The binder covered a stretch of β-strands on a DUF4376 domain-containing protein, along with neighbouring loops and helices. This surface mixed many acidic side chains with aromatic and aliphatic patches.

Target sequence: MSEALLPPEILAKADVRHDEYAWRIGDLPEVIEAARARGLRNIGGQLQIRTEDAIGECDWVQIDACQLIPPMLPWEAQVEMAANVALQDLQLLKAEFDFAREIKEAFPEPVERLIAAGGKIEDAIWFVWYADTQADA

Starting binder, a nanobody (VHH): EVQLVESGGGVVQPGRSLRLSCAASGFPLRKYRLHWVRQAPGKGLEWIGNIWLAGFTKYNPSLKSLVTISRDDSTNTLYLQMNSLRAEDTAIYYCARDLPFIGGEFYFKYWGKGTLVTVSS

Modelled complex:
């Protein structure tokens, strides 16, 4: 996947499961900018719980950075617009949702197992993120 | 209510192609991650791939060259195109939404009853 083209220091922060790359919320701005700098179009992502024994999808907490971008624009313009939309939407999403609460309410059993094993819910909060190249688009 | 209904399975000869359909009702496909999974006889569930957002797809690397997932938002229908079918592709094929992976196993909040594909001469 095109996410593998991101810089090594960005990839080192990813949790990779089933060929899907996820990052901590606080790292996403850096991921989005790294994708832009490499000419990758930021596509979007969603909030997930990820623990040693569980992955859960929060479909109601997601970003679609490409929904409103005209597909006929030059690729470089799409890359720039998608990064800007992604960064803006990330800030709006963080203001709208308490991510830990969303995860606890949707996936109580994985959260209970995590806490019983001595873990913290903050360590289970991940955001899967997709980006592509022009060749893959 | 949320429903997913798979169709298009049957007996096919090795080397042929087959397109499976998944009719969704109760929700718009474009707003959710949709998955195809399969279960061969005596085996666990195998993830095939997904589609979401503006039609972005990801595939199980072992199947990537053999399958294509697509979506028709106007008919709210998900498709799985399978090419160059082999005997090991014999399985029950399911479409699913809200795919948690818990305890090393896939769990679906919403999935259909599946459609059987048998690849045999």
């Amino acid at each position: 996947m095109s996410e593998a083209l991101l810089p090594p220091e960005i990839l080192a922060k990813a949790d990779v499961r089933h060929d899907e790359y996820a990052w901590r919320i606080g790292d996403l701005p850096e991921v989005i900018e790294a994708a832009r700098a490499r000419g990758l179009r930021n596509i979007g992502g969603q909030l997930q719980i990820r623990t040693e024994d569980a992955i859960g999808e929060c479909d109601w907490v997601q970003i679609d950075a490409c929904q409103l971008i005209p597909p006929m624009l030059p690729w470089e313009a799409q890359v720039e617009m998608a990064a800007n939309v992604a960064l803006q939407d990330l800030q709006l999403l963080k203001a709208e949702f308490d991510f830990a609460r969303e995860i606890k309410e949707a996936f109580p059993e994985p959260v209970e197992r995590l806490i019983a094993a001595g873990g913290k819910i903050e360590d289970a909060i991940w955001f899967v993120w997709y980006a592509d190249t022009q060749a893959d688009a | 209510e949320v429903q997913l209904v798979e169709s298009g399975g049957g007996v096919v000869q090795p080397g042929r192609s087959l397109r499976l359909s998944c009719a969704a009702s109760g929700f718009p496909l474009r707003k959710y991650r949709l998955h195809w999974v399969r279960q061969a006889p005596g085996k666990g569930l195998e993830w095939i791939g997904n589609i979401w957002l503006a039609g972005f797809t990801k595939y199980n690397p072992s199947l990537k060259s053999l399958v294509t997932i697509s979506r028709d938002d106007s008919t709210n229908t998900l498709y799985l195109q399978m090419n160059s079918l082999r005997a090991e592709d014999t399985a029950i094929y399911y479409c699913a939404r809200d795919l948690p992976f818990i305890g090393g196993e896939f769990y679906f909040k919403y999935w259909g009853k599946g459609t059987l594909v048998t690849v045999s001469s």

All structures and binding changes were computed from predicted interfaces, and none was measured. Residues were numbered sequentially along each chain, not by an antibody scheme. Each variant was made from, and compared with, the best design so far, called the reference.

In the starting model, Arg33 in the binder's CDR1 loop formed salt bridges with target Glu20 and Glu57. CDR2 laid Trp52, Leu53 and Phe56 across the strands, and CDR3 made backbone hydrogen bonds to target Asp53 and Ile55.

When P100L was introduced into the starting design, predicted binding improved greatly. This CDR3 proline had only grazed target Ile55 and Gly56, whereas leucine packed against target Phe107 and Pro110, and covering that nonpolar patch probably drove the gain. Binder Ile102 also reached target Arg113, and the backbone of binder Arg33 bonded to target Asp59, although binder Asn50 lost its hydrogen bond to target Glu20. The variant became the reference.

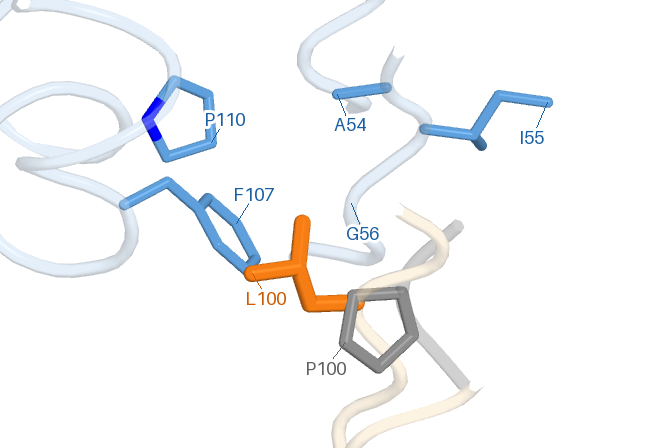
P100L near target Ile55, Gly56, Phe107 and Pro110, with the old side chain in gray, the new one in orange and target residues in blue. In every panel, a dashed line is a polar contact in that particular model; some don't hold up in repeat predictions, and the text doesn't count them.

For the F101S variant, predicted affinity held steady. Both residues at this CDR3 position bonded to target Ile55 backbone to backbone, an interaction that needs no aromatic ring. Binder Ile102 lost contact with target Ala54 and Arg113 at no evident cost. The reference kept Phe101.

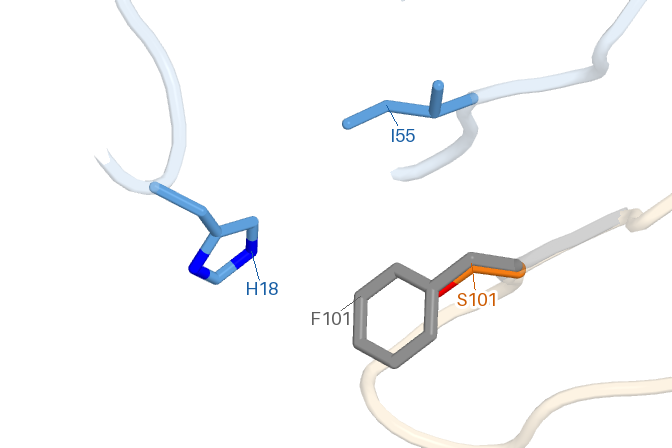
F101S beside target His18 and Ile55.

The computed result for L100F was weaker binding. Phenylalanine met the same target residues as leucine, Phe107 and Pro110, while binder Leu99 gained a backbone hydrogen bond to target Glu57 and binder Ile102 left target Arg113. These changes did not clearly explain the decline, though the larger, flat ring may have fitted the patch less well. Leu100 stayed.

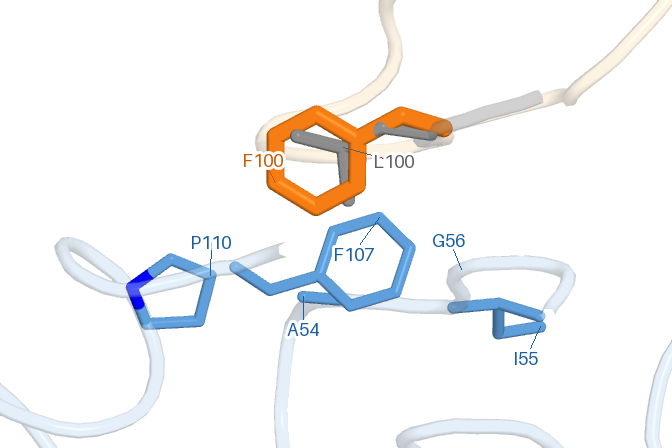
L100F with target Ala54, Ile55, Gly56, Phe107 and Pro110.

With L99V in the binder, modelled binding worsened. Valine kept this CDR3 position's backbone hydrogen bond and packing with target Glu57. New hydrogen bonds even appeared, from binder Arg33 to target Tyr130 and from the backbone of binder Ala54 to target Asp64. The contacts left the loss unexplained, and the mutation was dropped.

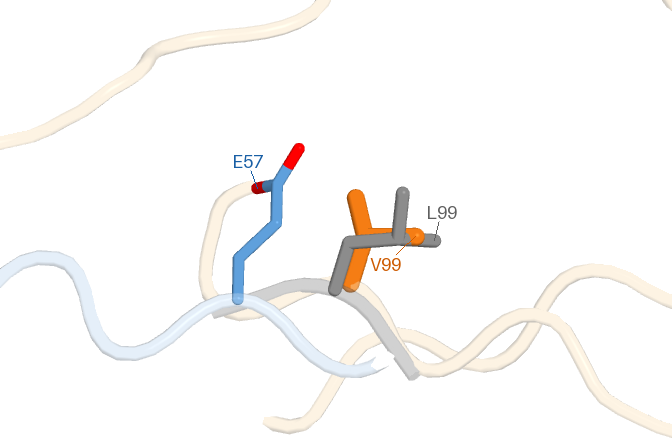
L99V next to target Glu57.

When F56R was made in the reference, predicted binding improved. The CDR2 phenylalanine had rested on target Ile43 and Tyr130. Arginine still lay against Tyr130 and added a salt bridge to target Glu3 and a hydrogen bond to the backbone of target Ala131. Its long stem apparently preserved packing while its charged tip found polar partners. Binder Ala54 took over the contact with target Ile43, and a backbone hydrogen bond from binder Leu99 to target Glu57 appeared as the one from binder Arg33 to target Asp59 vanished. The reference became P100L+F56R.

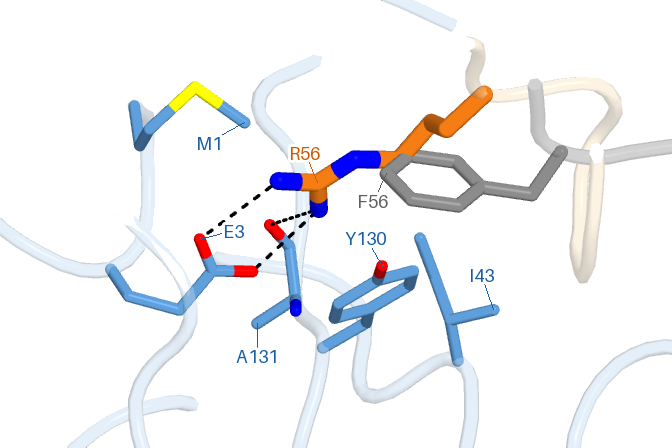
F56R among target Met1, Glu3, Ile43, Tyr130 and Ala131.

For the K31N variant, computed affinity was about the same. This CDR1 position kept its backbone hydrogen bond to target Gln62, suggesting that the lysine's charge was dispensable. Binder Trp52 traded target Gly45 for contacts that included a hydrogen bond to target Gln46, without net benefit. Lys31 was retained.

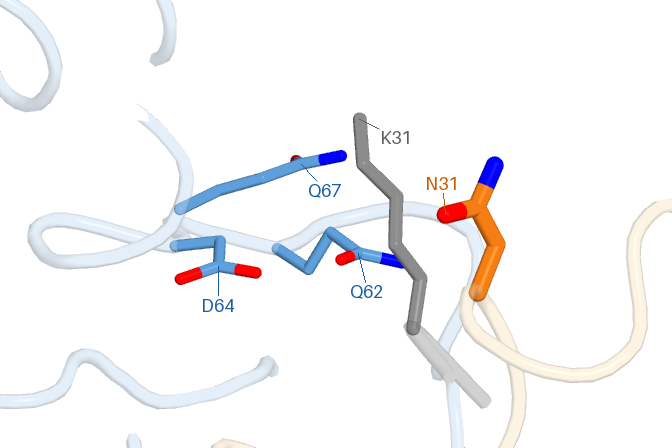
K31N near target Gln62, Asp64 and Gln67.

Weaker binding was computed for R33A. The CDR1 arginine had made salt bridges to target Glu20 and Glu57 and a hydrogen bond to target Gln46. Alanine offered only a backbone hydrogen bond to target Asp59. Leaving the two glutamates without this positive partner probably cost more than a new contact between binder Trp52 and target Gln62 could repay. Arg33 stayed.

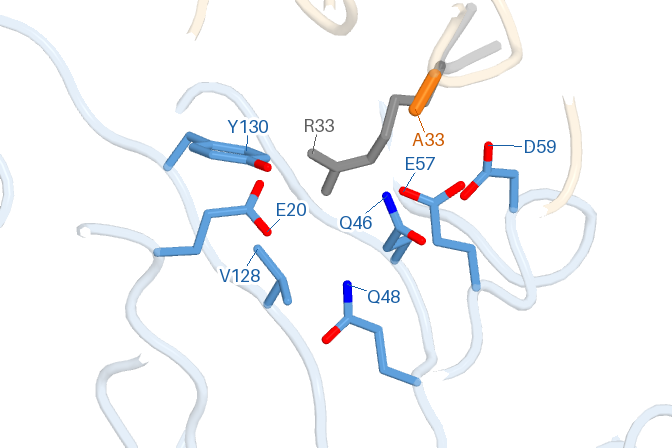
R33A with surrounding target residues, including Glu20, Gln46, Glu57 and Asp59.

With I102V in the binder, predicted binding was steady. The CDR3 isoleucine had touched target Ala54 and the helix bearing Glu109, Pro110 and Arg113, while the shorter valine lay against target Asp53 and Ala54 only. Reaching the helix from here therefore seemed to add little. The reference was unchanged.

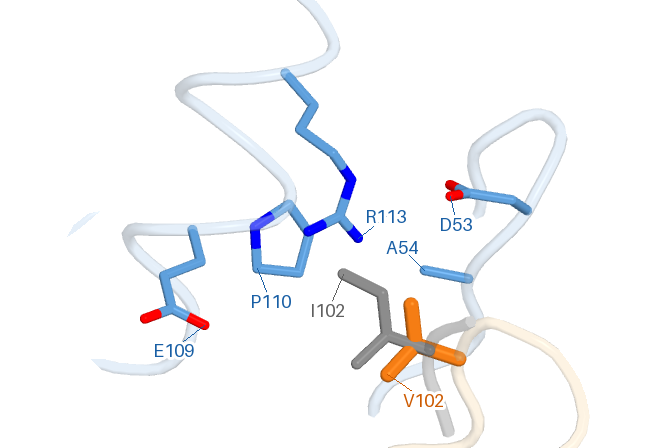
I102V with target Asp53, Ala54, Glu109, Pro110 and Arg113.

When Y32H was introduced, modelled binding held level. The CDR1 tyrosine had leaned on target Asp59, which the smaller histidine scarcely reached. Binder Trp52 and the backbone of binder Arg33 both picked up contacts with that aspartate, possibly compensating. The mutation was not carried forward.

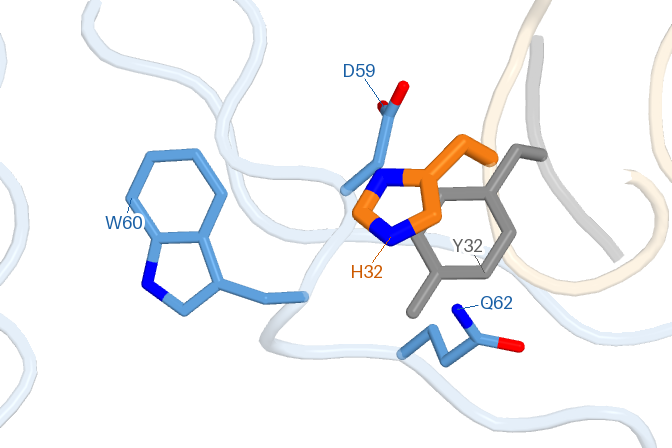
Y32H beside target Asp59, Trp60 and Gln62.

For the P28T variant, predicted affinity was essentially unchanged. Neither residue at this CDR1 position made lasting contact with the target, consistent with a site outside the interface. Pro28 remained.

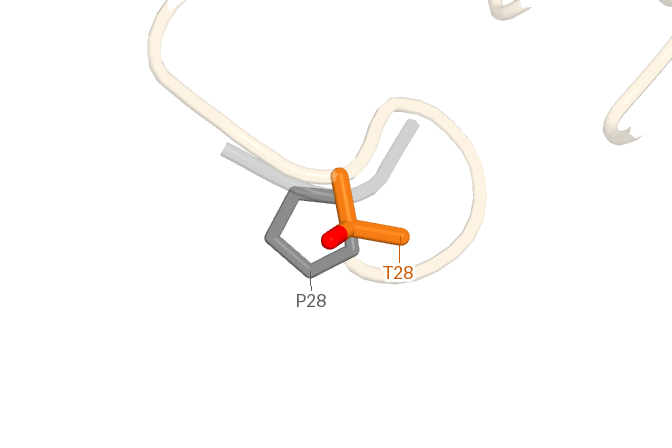
P28T, with no target residue close enough to be drawn.

The computed result for L100I was much weaker binding. Isoleucine kept target Phe107 but lost target Pro110, and binder Ile102 came away from target Ala54 and Arg113. Leucine and isoleucine are alike in size and hydrophobicity, so shape was the likely cause: branching next to the backbone may have kept the side chain from settling across the patch. The variant was set aside.

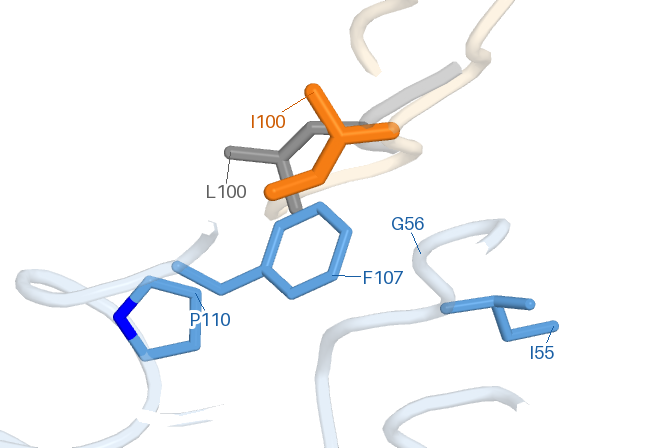
L100I near target Ile55, Gly56, Phe107 and Pro110.

With L100M in the binder, predicted binding worsened sharply. Methionine still touched target Phe107 and Pro110. Binder Ile102 lost target Arg113, but that loss had been harmless in F101S and I102V, so the contacts did not account for the drop. Taken with the other substitutions here, the result suggested a need for leucine's particular shape, and Leu100 was kept.

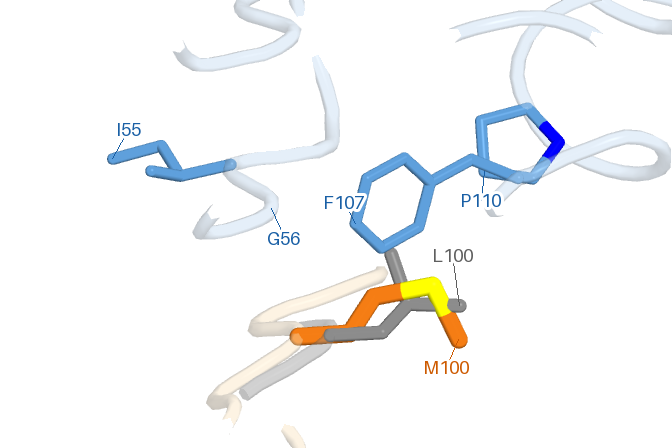
L100M alongside target Ile55, Gly56, Phe107 and Pro110.

When K31L was introduced, predicted binding declined steeply. Lysine had made a backbone hydrogen bond to target Gln62, but the leucine variant could not be placed reliably on the target, leaving its contacts unknown. Since asparagine had been tolerated, the position may favor polar side chains, although that reading was tentative. The reference kept Lys31.

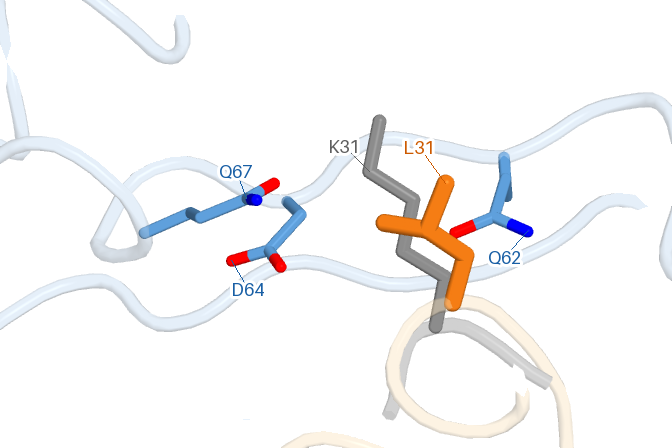
K31L laid onto the reference's pose, near target Gln62, Asp64 and Gln67.

For the L53F variant, computed affinity declined. The CDR2 leucine had sat against target Ile43, Gly44 and Asp64. Phenylalanine kept the last two but exchanged Ile43 for target Gln46, and binder Ala54 lost Ile43 as well. Uncovering that hydrophobic side chain plausibly outweighed the hydrogen bonds gained by binder Arg33 and Trp52. Leu53 stayed.

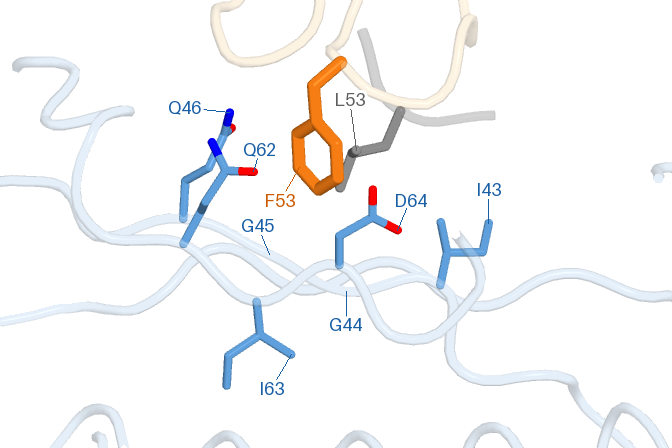
L53F with nearby target residues, including Ile43, Gly44, Gln46 and Asp64.

Tighter binding was computed for D98G. The CDR3 aspartate had packed against target Asp59 and made a backbone hydrogen bond to it, which held two negative charges close together. Glycine only brushed target Glu57 and Asp59, and neighbouring binder Arg97 now formed a salt bridge with Asp59. Exchanging repulsion for attraction seemed to be worth more than the lost contacts. The reference became P100L+F56R+D98G.

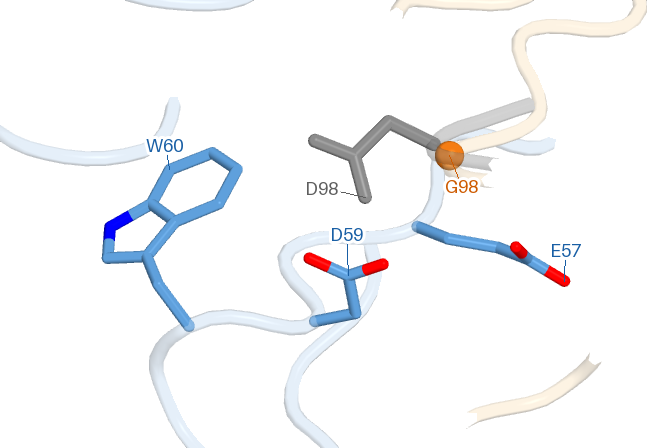
D98G beside target Glu57, Asp59 and Trp60.

With W52F in the binder, modelled binding stayed about level. The smaller CDR2 ring kept target Gly45, Gln46 and Tyr130 and lost only Val128. Binder Arg33 added packing with target Glu57 and a hydrogen bond to target Tyr130. Either aromatic appeared adequate on this strand surface, and Trp52 was retained.

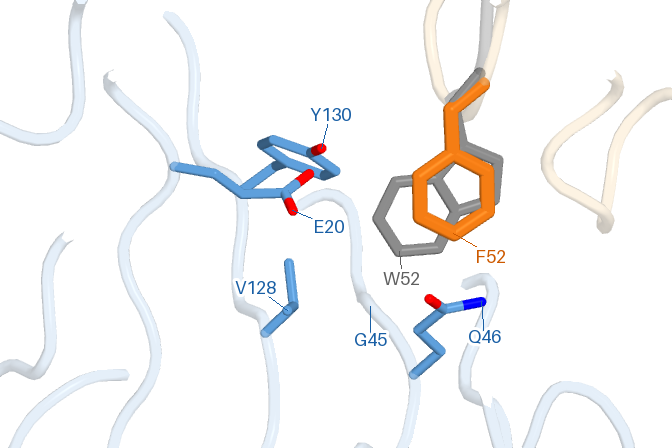
W52F among target Glu20, Gly45, Gln46, Val128 and Tyr130.

When I102R was introduced, predicted binding held steady. Arginine kept target Ala54 and Glu109 and formed a salt bridge with the latter, but gave up target Pro110 and Arg113. The new ion pair may only have offset the lost packing and the cost of removing water from the charges. The reference kept Ile102.

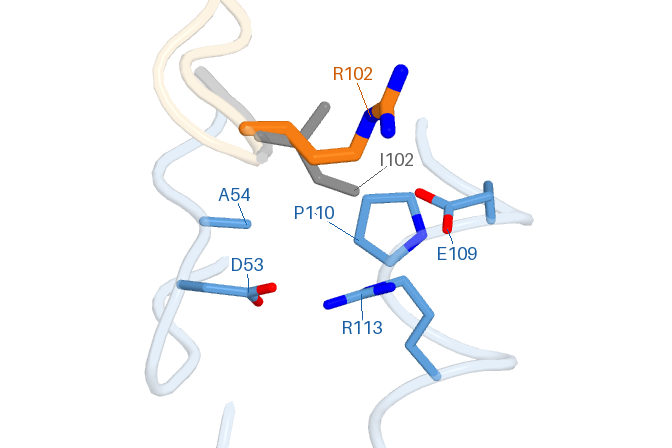
I102R near target Asp53, Ala54, Glu109, Pro110 and Arg113.

For the F101E variant, expected affinity was about the same. Glutamate preserved the backbone bond to target Ile55 and added a hydrogen bond to target His18, while binder Ile102 lost target Ala54, Glu109 and Arg113. As with serine, the main chain seemed to be what counted at position 101. The mutation was not adopted.

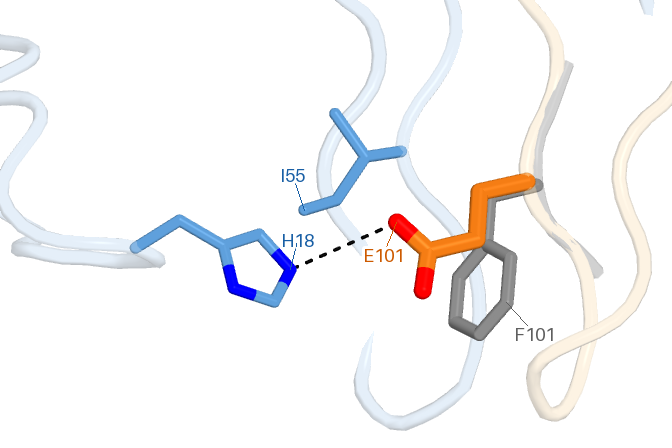
F101E next to target His18 and Ile55.

The best design overall was P100L+F56R+D98G. It was predicted to bind far better than the start, and its interface was modelled with confidence.

Final sequence: EVQLVESGGGVVQPGRSLRLSCAASGFPLRKYRLHWVRQAPGKGLEWIGNIWLAGRTKYNPSLKSLVTISRDDSTNTLYLQMNSLRAEDTAIYYCARGLLFIGGEFYFKYWGKGTLVTVSS

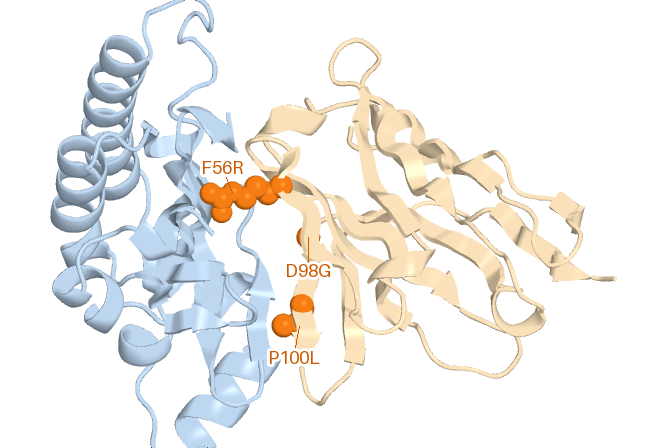
The whole final complex, with the target in pale blue, the binder in pale orange and the side chains that differ from the start as orange spheres.

Taken together, the predictions favored closely fitted hydrophobic side chains combined with positive charge facing the target's acids. Binder position 100 needed leucine against target Phe107 and Pro110, where proline, phenylalanine, isoleucine and methionine all fared worse. Leucine was also preferred to phenylalanine at binder position 53, by target Ile43, and to valine at position 99. Arginine was favored at binder position 33, facing target Glu20 and Glu57, and at position 56, facing target Glu3. Glycine was favored over aspartate at binder position 98, with binder Arg97 then pairing with target Asp59.

Other binder positions were more forgiving. Position 52 accepted either aromatic tried, and positions 28, 32, 101 and 102 tolerated every replacement tested, with position 101 holding the target through its backbone. The predictions argued against an acid beside target Asp59, against removing binder Arg33 and, with less structural support, against leucine at binder position 31. They also warned against treating hydrophobic side chains as interchangeable where a leucine already fitted.